Researcher: This site asks a binder to satisfy the backbone hydrogen bonds of an exposed strand edge while also covering a neighbouring helical surface of glycines, hydrophobic side chains and scattered charges. The target is a thioesterase domain-containing protein from Pseudomonadota, and the design is a 71-residue minibinder.

Target: MSEFMQRFADLRDRKAYAEIVDALPYVKLMGTSMAEDEQGELRFELPFLQRNVGNTTLPALHGGLIGGFMESAAMIHLMWNRESLEAPKIVDFSLDYLRPGRPQTLFAQCEITKQGKRVAHVLIEAWQDDRSKPVAVARAHFLLTN

Starting binder: MEFTKEEKKEALKFYKENREKFEEFQKSYEETGKGSLKFPASVFSYYILQKLFGGFPNPEQIEELEKELKQ

Modeller: All structures and outcomes here are computed predictions, not measurements. The starting binder pairs its strand, through Gly35, Leu37 and Phe39, with target Tyr97, Leu95 and Phe93. Its second helix lies across target Tyr26, Leu29 and the stretch from His62 to Ser72.

Researcher: With that as the current lead, how do p.Phe39Trp, p.Phe44Asn and p.Gly55Tyr together alter the way the binder recognises the target?

Modeller: Predicted recognition worsens. The mutant has no reliable pose, so its contacts cannot be read. In the lead, binder Phe39 rests on target Leu95, Phe44 in the second helix covers target Tyr26, and loop residue Gly55 grazes target His62. Added bulk or lost hydrophobic surface could each be responsible.

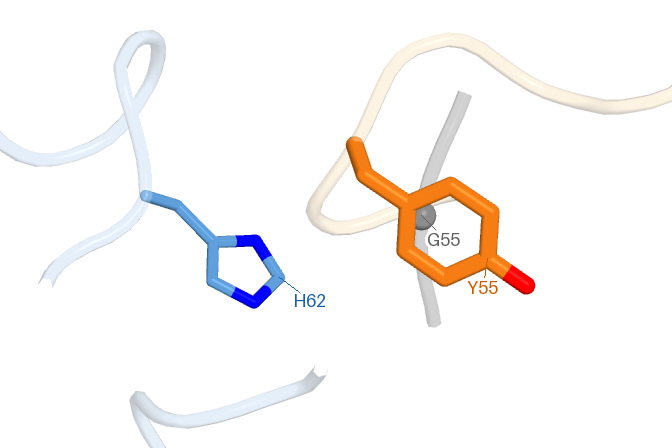
Binder p.Gly55Tyr near target His62, with the mutant laid onto the earlier pose, the old residue gray, the new one orange and the target blue. Dashes in these pictures mark polar contacts in a single prediction; a bond that most other predictions lack is treated as absent in the text.

Researcher: If p.Phe39Asp alone were adopted, would it be worth keeping?

Modeller: No, predicted binding declines sharply, and no dependable pose remains. Aspartate could in principle still make the backbone hydrogen bond to target Phe93, but it probably puts a poorly solvated charge where the ring covered target Leu95.

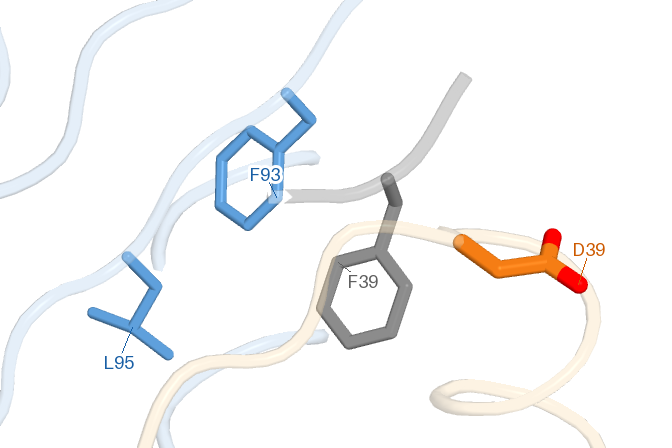
Binder p.Phe39Asp with target Phe93 and Leu95.

Researcher: Give me a call on p.Gly35Tyr with p.Val43Tyr: keep, cut or indifferent?

Modeller: Cut; predicted binding is far worse, with no trustworthy pose. Binder Gly35 pairs with target Tyr97, while Val43, just before the second helix, nestles against target Gly67, Glu71 and Phe93. Either spot may lack room for a large ring.

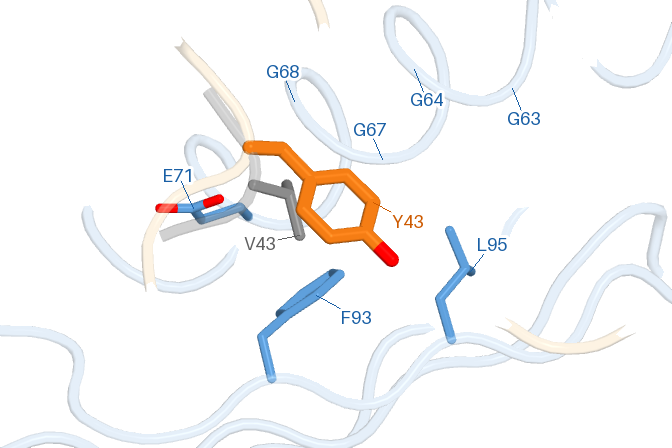
Binder p.Val43Tyr with target residues including Gly67, Glu71 and Phe93.

Researcher: Is binding gained or reduced with p.Phe44Ile?

Modeller: Gained, in the prediction, and this becomes the current lead. Phenylalanine touched target Tyr26, Gly68, Glu71 and Ser72, whereas isoleucine keeps only Tyr26. However, binder Ile48 now reaches target Tyr26, and binder Lys51 reaches target Leu29. I infer that a more compact hydrophobic side chain lets the helix settle better.

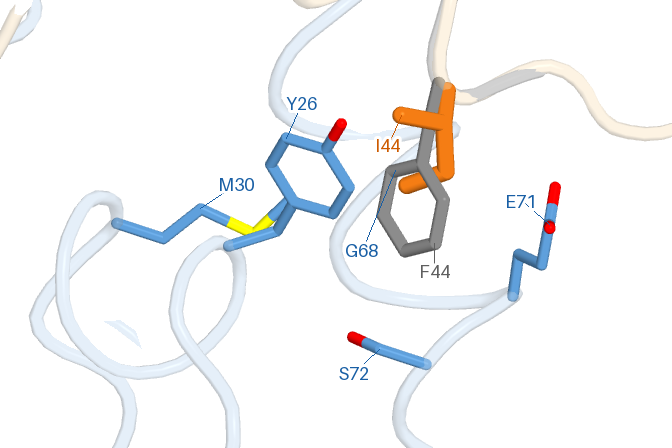
Binder p.Phe44Ile with target Tyr26, Gly68, Glu71 and Ser72.

Researcher: How do p.Phe3Trp, p.Lys34Tyr and p.Tyr47Phe alter recognition?

Modeller: Predicted recognition worsens greatly. Each keeps its target partners: Tyr26 and Leu29 for position 3 near the terminus, Leu98 for position 34 on the strand, and Leu29, Met30, Gly64 and Leu65 for position 47 in the second helix. Binder Phe39 slips off target Leu95, and binder Lys51 off target Leu29, but the contacts do not single out a cause.

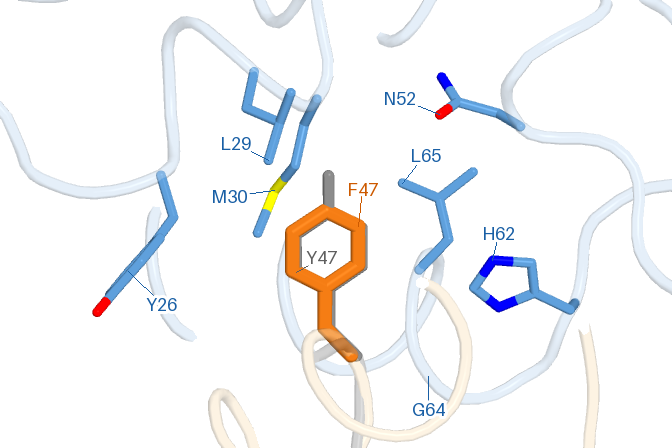
Binder p.Tyr47Phe with target Leu29, Met30, Gly64 and Leu65.

Researcher: Would p.Phe25Ile, p.Phe39Leu and p.Gly55Glu be worth adopting together?

Modeller: No, modelled binding declines steeply. In the binder's first helix, Ile25 still touches target Tyr97, and Glu55 now meets target Asn55. Binder Leu39 keeps the backbone bond but loses target Leu95, while binder Lys51 leaves target Leu29. Hydrophobicity alone may be insufficient at 39, though that mutation is not isolated.

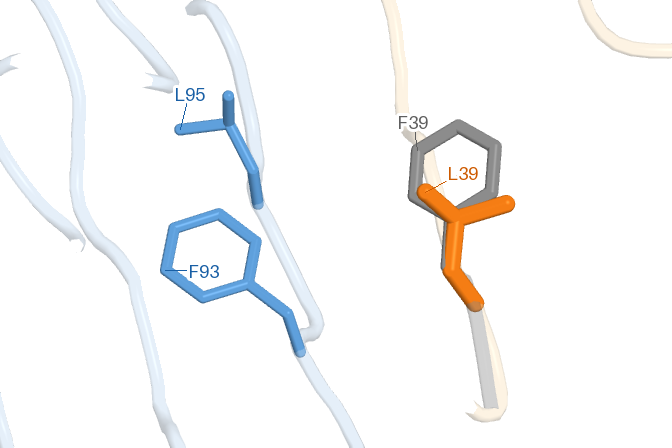
Binder p.Phe39Leu with target Phe93 and Leu95.

Researcher: Keep, cut or indifferent on p.Lys34Ser?

Modeller: Indifferent; predicted binding is flat, so the lead keeps lysine. Serine touches target Leu98 as lysine did, suggesting that this end of the strand needs neither length nor charge.

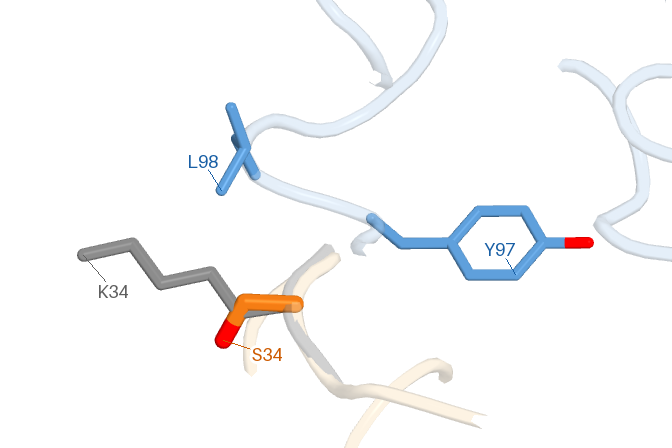
Binder p.Lys34Ser with target Tyr97 and Leu98.

Researcher: Is binding gained or reduced with p.Glu7Val, p.Gly33Phe and p.Phe39Asn?

Modeller: Greatly reduced, by prediction, and the pose is uncertain. Valine cannot make the hydrogen bond from binder Glu7, in the first helix, to target Tyr26. Phenylalanine adds bulk to a loop that only skims target Tyr97 to Pro100. Asparagine makes position 39 polar, which might suffice, given the aspartate result.

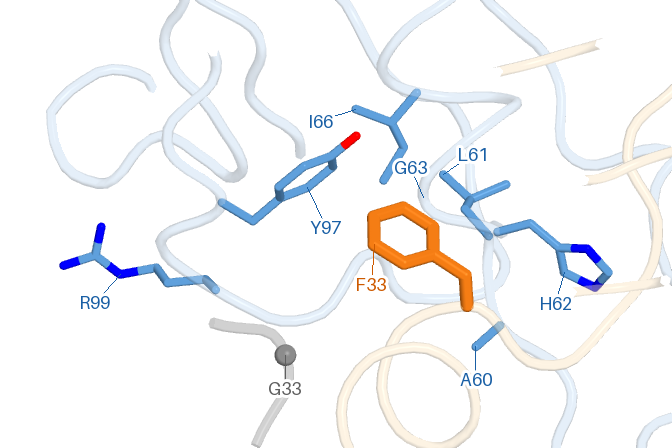
Binder p.Gly33Phe, laid onto the earlier pose, with target residues including His62, Tyr97 and Arg99.

Researcher: What do p.Thr32Trp and p.Leu37Trp do to recognition?

Modeller: It is predicted to worsen greatly. Position 32, ending the first helix, still only brushes target Pro100, and Trp37 retains the backbone bond to target Leu95. Binder Phe39 gains target Phe93, while binder Lys34 loses target Leu98. The bulky rings may shift the strand, but these small changes explain little.

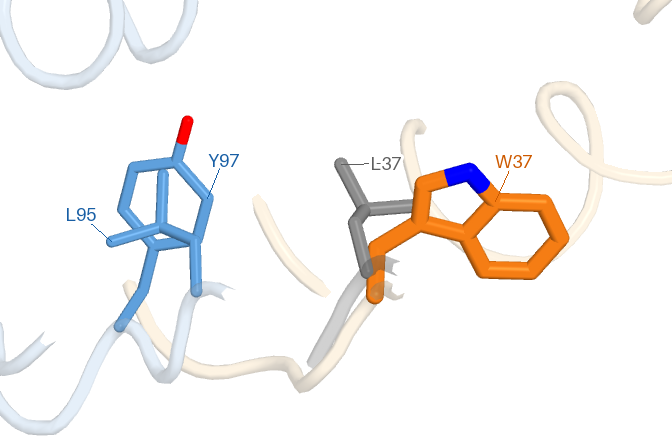
Binder p.Leu37Trp with target Leu95 and Tyr97.

Researcher: If p.Pro40Lys, p.Tyr47Phe and p.Gln50Asp were adopted, would they be worth keeping?

Modeller: Yes, predicted binding improves, and all three enter the current lead. Just past the strand, binder Pro40 hardly met the target, whereas lysine forms a salt bridge with target Asp92. Binder Phe47 adds target Tyr26. In the same helix, Asp50 keeps glutamine's hydrogen bond to the target Gly64 backbone and adds one to Leu65, plausibly because a carboxylate suits backbone amides at a helix start. Binder Lys51 loses its backbone bond to target Arg51 and sits near that like charge. No single mutation can take the credit.

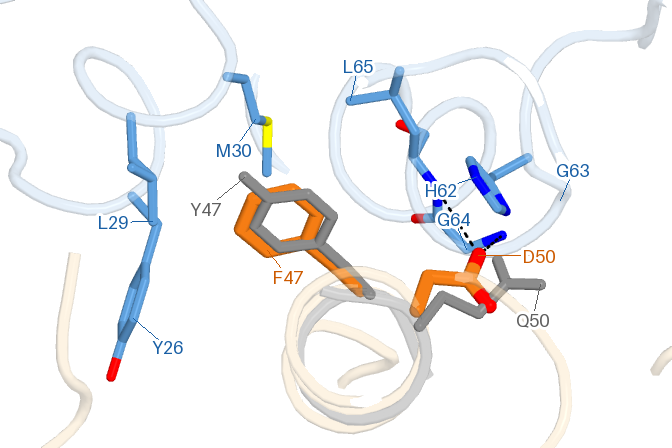
Binder p.Tyr47Phe and p.Gln50Asp with target Tyr26, Leu29, His62, Gly64 and Leu65.

Researcher: What is your call on p.Tyr46Trp with p.Lys51Leu?

Modeller: Keep; predicted binding improves, making this the current lead. Both lie in the second helix. Trp46 covers target Gly63 and Gly64 as tyrosine did, and extends to target Tyr97. Leu51 replaces a like-charge encounter with packing on target Leu29, while binder Phe47 lets go of target Gly64. A broad ring plausibly suits the flat glycine surface, though the pair's contributions are not separated.

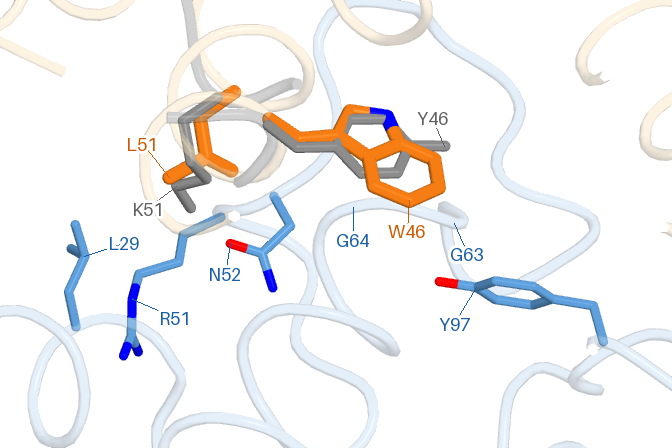
Binder p.Tyr46Trp and p.Lys51Leu with target Leu29, Arg51, Gly63, Gly64 and Tyr97.

Researcher: Is binding gained or reduced with p.Ala41Ser and p.Leu51Arg?

Modeller: Neither; predicted binding is about the same, and the lead stands. Loop position 41 stays in only glancing contact around target Val91. Binder Arg51 still packs on target Leu29, probably through its aliphatic stem. The binder's Lys40 salt bridge and Tyr29 hydrogen bond to target Leu61 disappear, so neither seems indispensable.

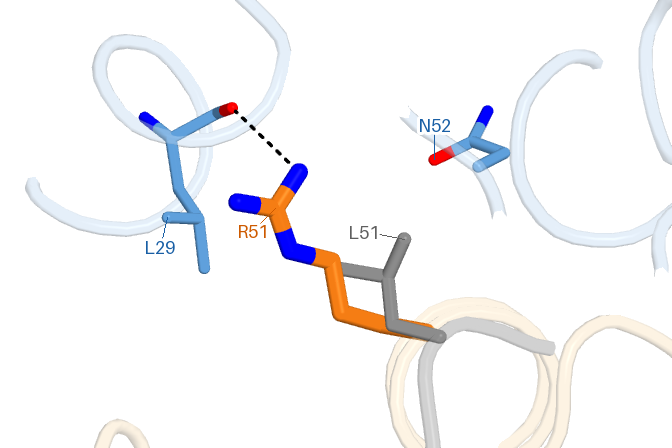
Binder p.Leu51Arg with target Leu29 and Asn52.

Researcher: How do p.Leu37Val, p.Val43Pro and p.Leu51Arg alter recognition?

Modeller: Predicted recognition worsens. Binder Val37 keeps its strand pairing, but Pro43 has no amide hydrogen and loses valine's backbone bond to target Glu71, despite touching more of that helix. Binder Arg51 bonds to target Asn52 while approaching the like charge of target Arg51. The binder also loses its salt bridge and Phe39's contact with target Leu95. Proline is a suspect, but not isolated.

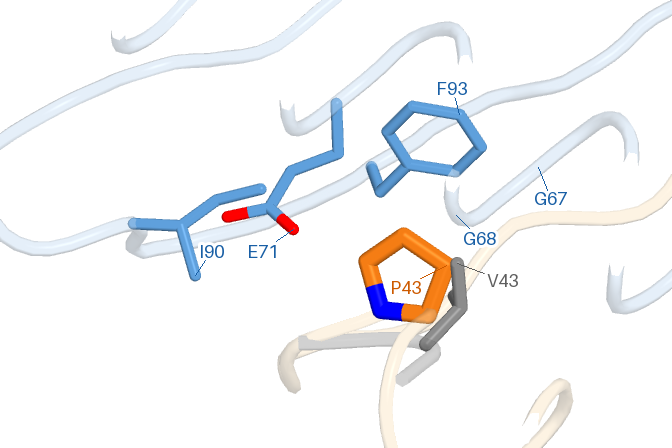
Binder p.Val43Pro with target Gly67, Gly68, Glu71 and Phe93.

Researcher: Would p.Tyr29Leu, p.Lys34Ser and p.Leu51Arg be worth keeping?

Modeller: Not especially; modelled binding barely changes, so the lead stays. Binder Tyr29, in the first helix, bonded to target Leu61 and packed on target Gly63 and Tyr97; leucine merely brushes Tyr97. Positions 34 and 51 keep their partners. Binder Trp46 picks up target Leu95 as Phe39 releases it, which may compensate.

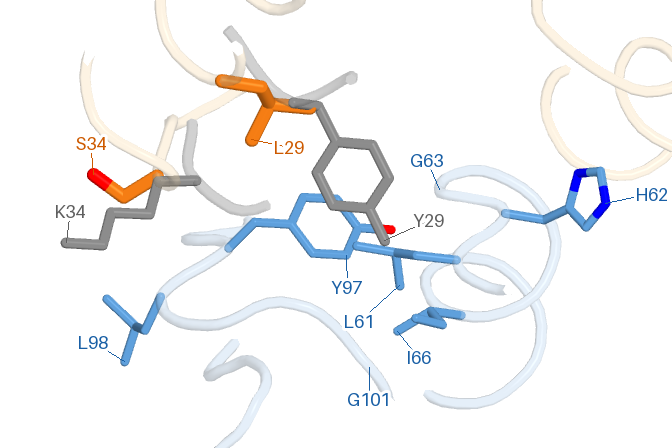
Binder p.Tyr29Leu and p.Lys34Ser with target Leu61, Gly63, Tyr97 and Leu98.

Researcher: Keep, cut or indifferent on p.Lys34Ser with p.Val43Pro?

Modeller: Cut; predicted binding is far worse. Binder Ser34 still touches target Leu98 and has been tolerated before, which points to proline. The backbone bond to target Glu71 vanishes again, binder Tyr29 leaves target Leu61 and Gly63, and binder Phe39 leaves target Leu95. The missing amide hydrogen or the stiffened loop is the likely cause.

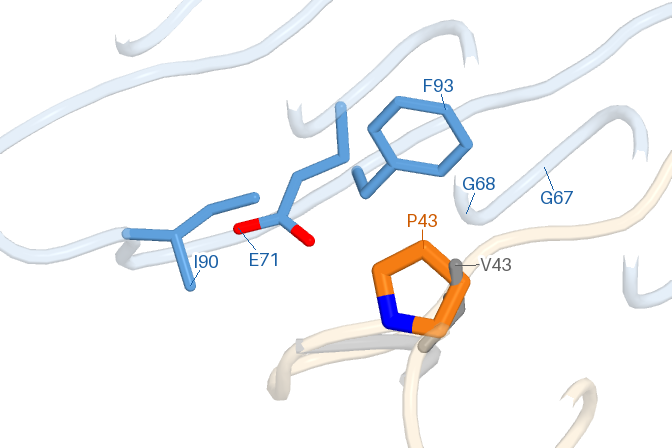
Binder p.Val43Pro with target Gly67, Glu71, Ile90 and Phe93.

Researcher: Is binding gained or reduced with p.Tyr29Val, p.Leu37Glu and p.Ile44Val?

Modeller: Much reduced, in the prediction. Binder Val29 retains only target Tyr97, while Val44 keeps target Tyr26 and adds a backbone bond to target Glu71. Glu37 still pairs with target Leu95 but brings charge to a hydrophobic neighbourhood, a plausible liability. The binder's Phe39, Lys40 and Trp46 lose target Leu95, Asp92 and Tyr97 respectively, so the disturbance is widespread and hard to assign.

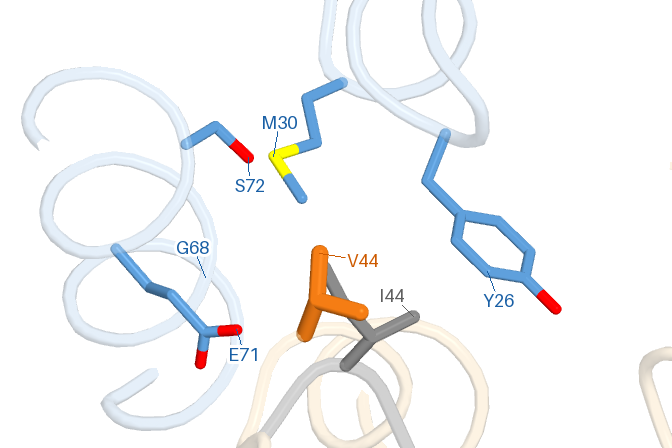
Binder p.Ile44Val with target Tyr26, Gly68 and Glu71.

Researcher: How do p.Leu51Arg and p.Asn58Thr alter recognition?

Modeller: Predicted recognition is essentially unchanged, and neither is adopted. Loop position 58 has no lasting target contact either way. Binder Arg51 packs on target Leu29 and Arg51 despite the like charge, while binder Met1 and Tyr29 shed some contacts. This suggests that charge removal alone may not explain the earlier gain involving Leu51.

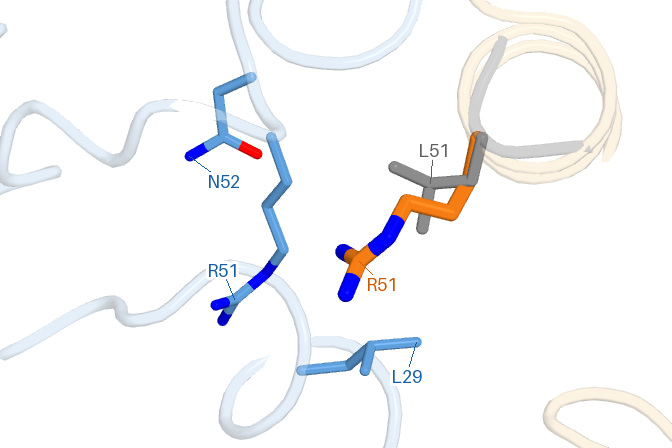
Binder p.Leu51Arg with target Leu29, Arg51 and Asn52.

Researcher: Which design comes out best overall?

Modeller: The one carrying p.Pro40Lys, p.Phe44Ile, p.Tyr46Trp, p.Tyr47Phe, p.Gln50Asp and p.Lys51Leu. It is predicted to bind far better than the start, with a confidently modelled interface.

Final binder: MEFTKEEKKEALKFYKENREKFEEFQKSYEETGKGSLKFKASVISWFILDLLFGGFPNPEQIEELEKELKQ

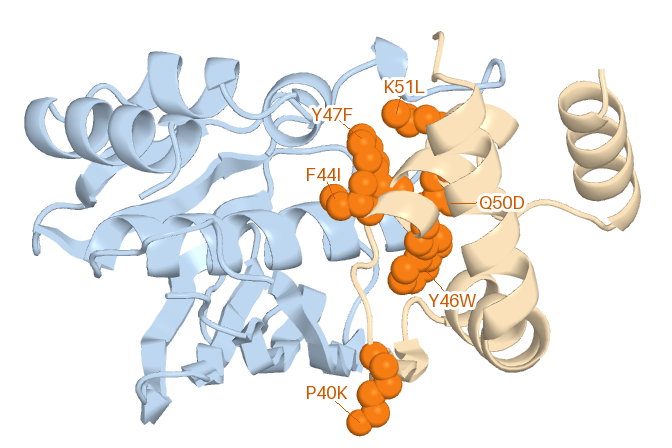
The final complex, with the target pale blue, the binder pale orange and side chains that differ from the start as orange spheres.

Researcher: What does this target want from a binder?

Modeller: The predictions favor a strand paired through binder positions 35, 37 and 39, with phenylalanine at 39 against target Leu95. They favor valine at 43, its backbone free to bond to target Glu71, and compact, hydrophobic isoleucine at 44 against target Tyr26. As groups, they favor Lys40 by target Asp92, Phe47 by target Leu29, Met30 and Leu65, and Asp50 at the target Gly64 backbone, then Trp46 over the target glycines with Leu51 on target Leu29. Position 34 tolerates serine, and 51 tolerates arginine.

The predictions most clearly disfavor aspartate at 39 and, by inference, proline at 43. Other replacements at 39, large rings at 35, 37 or 43, and charge at 37 also warrant caution, though they appear only alongside other mutations.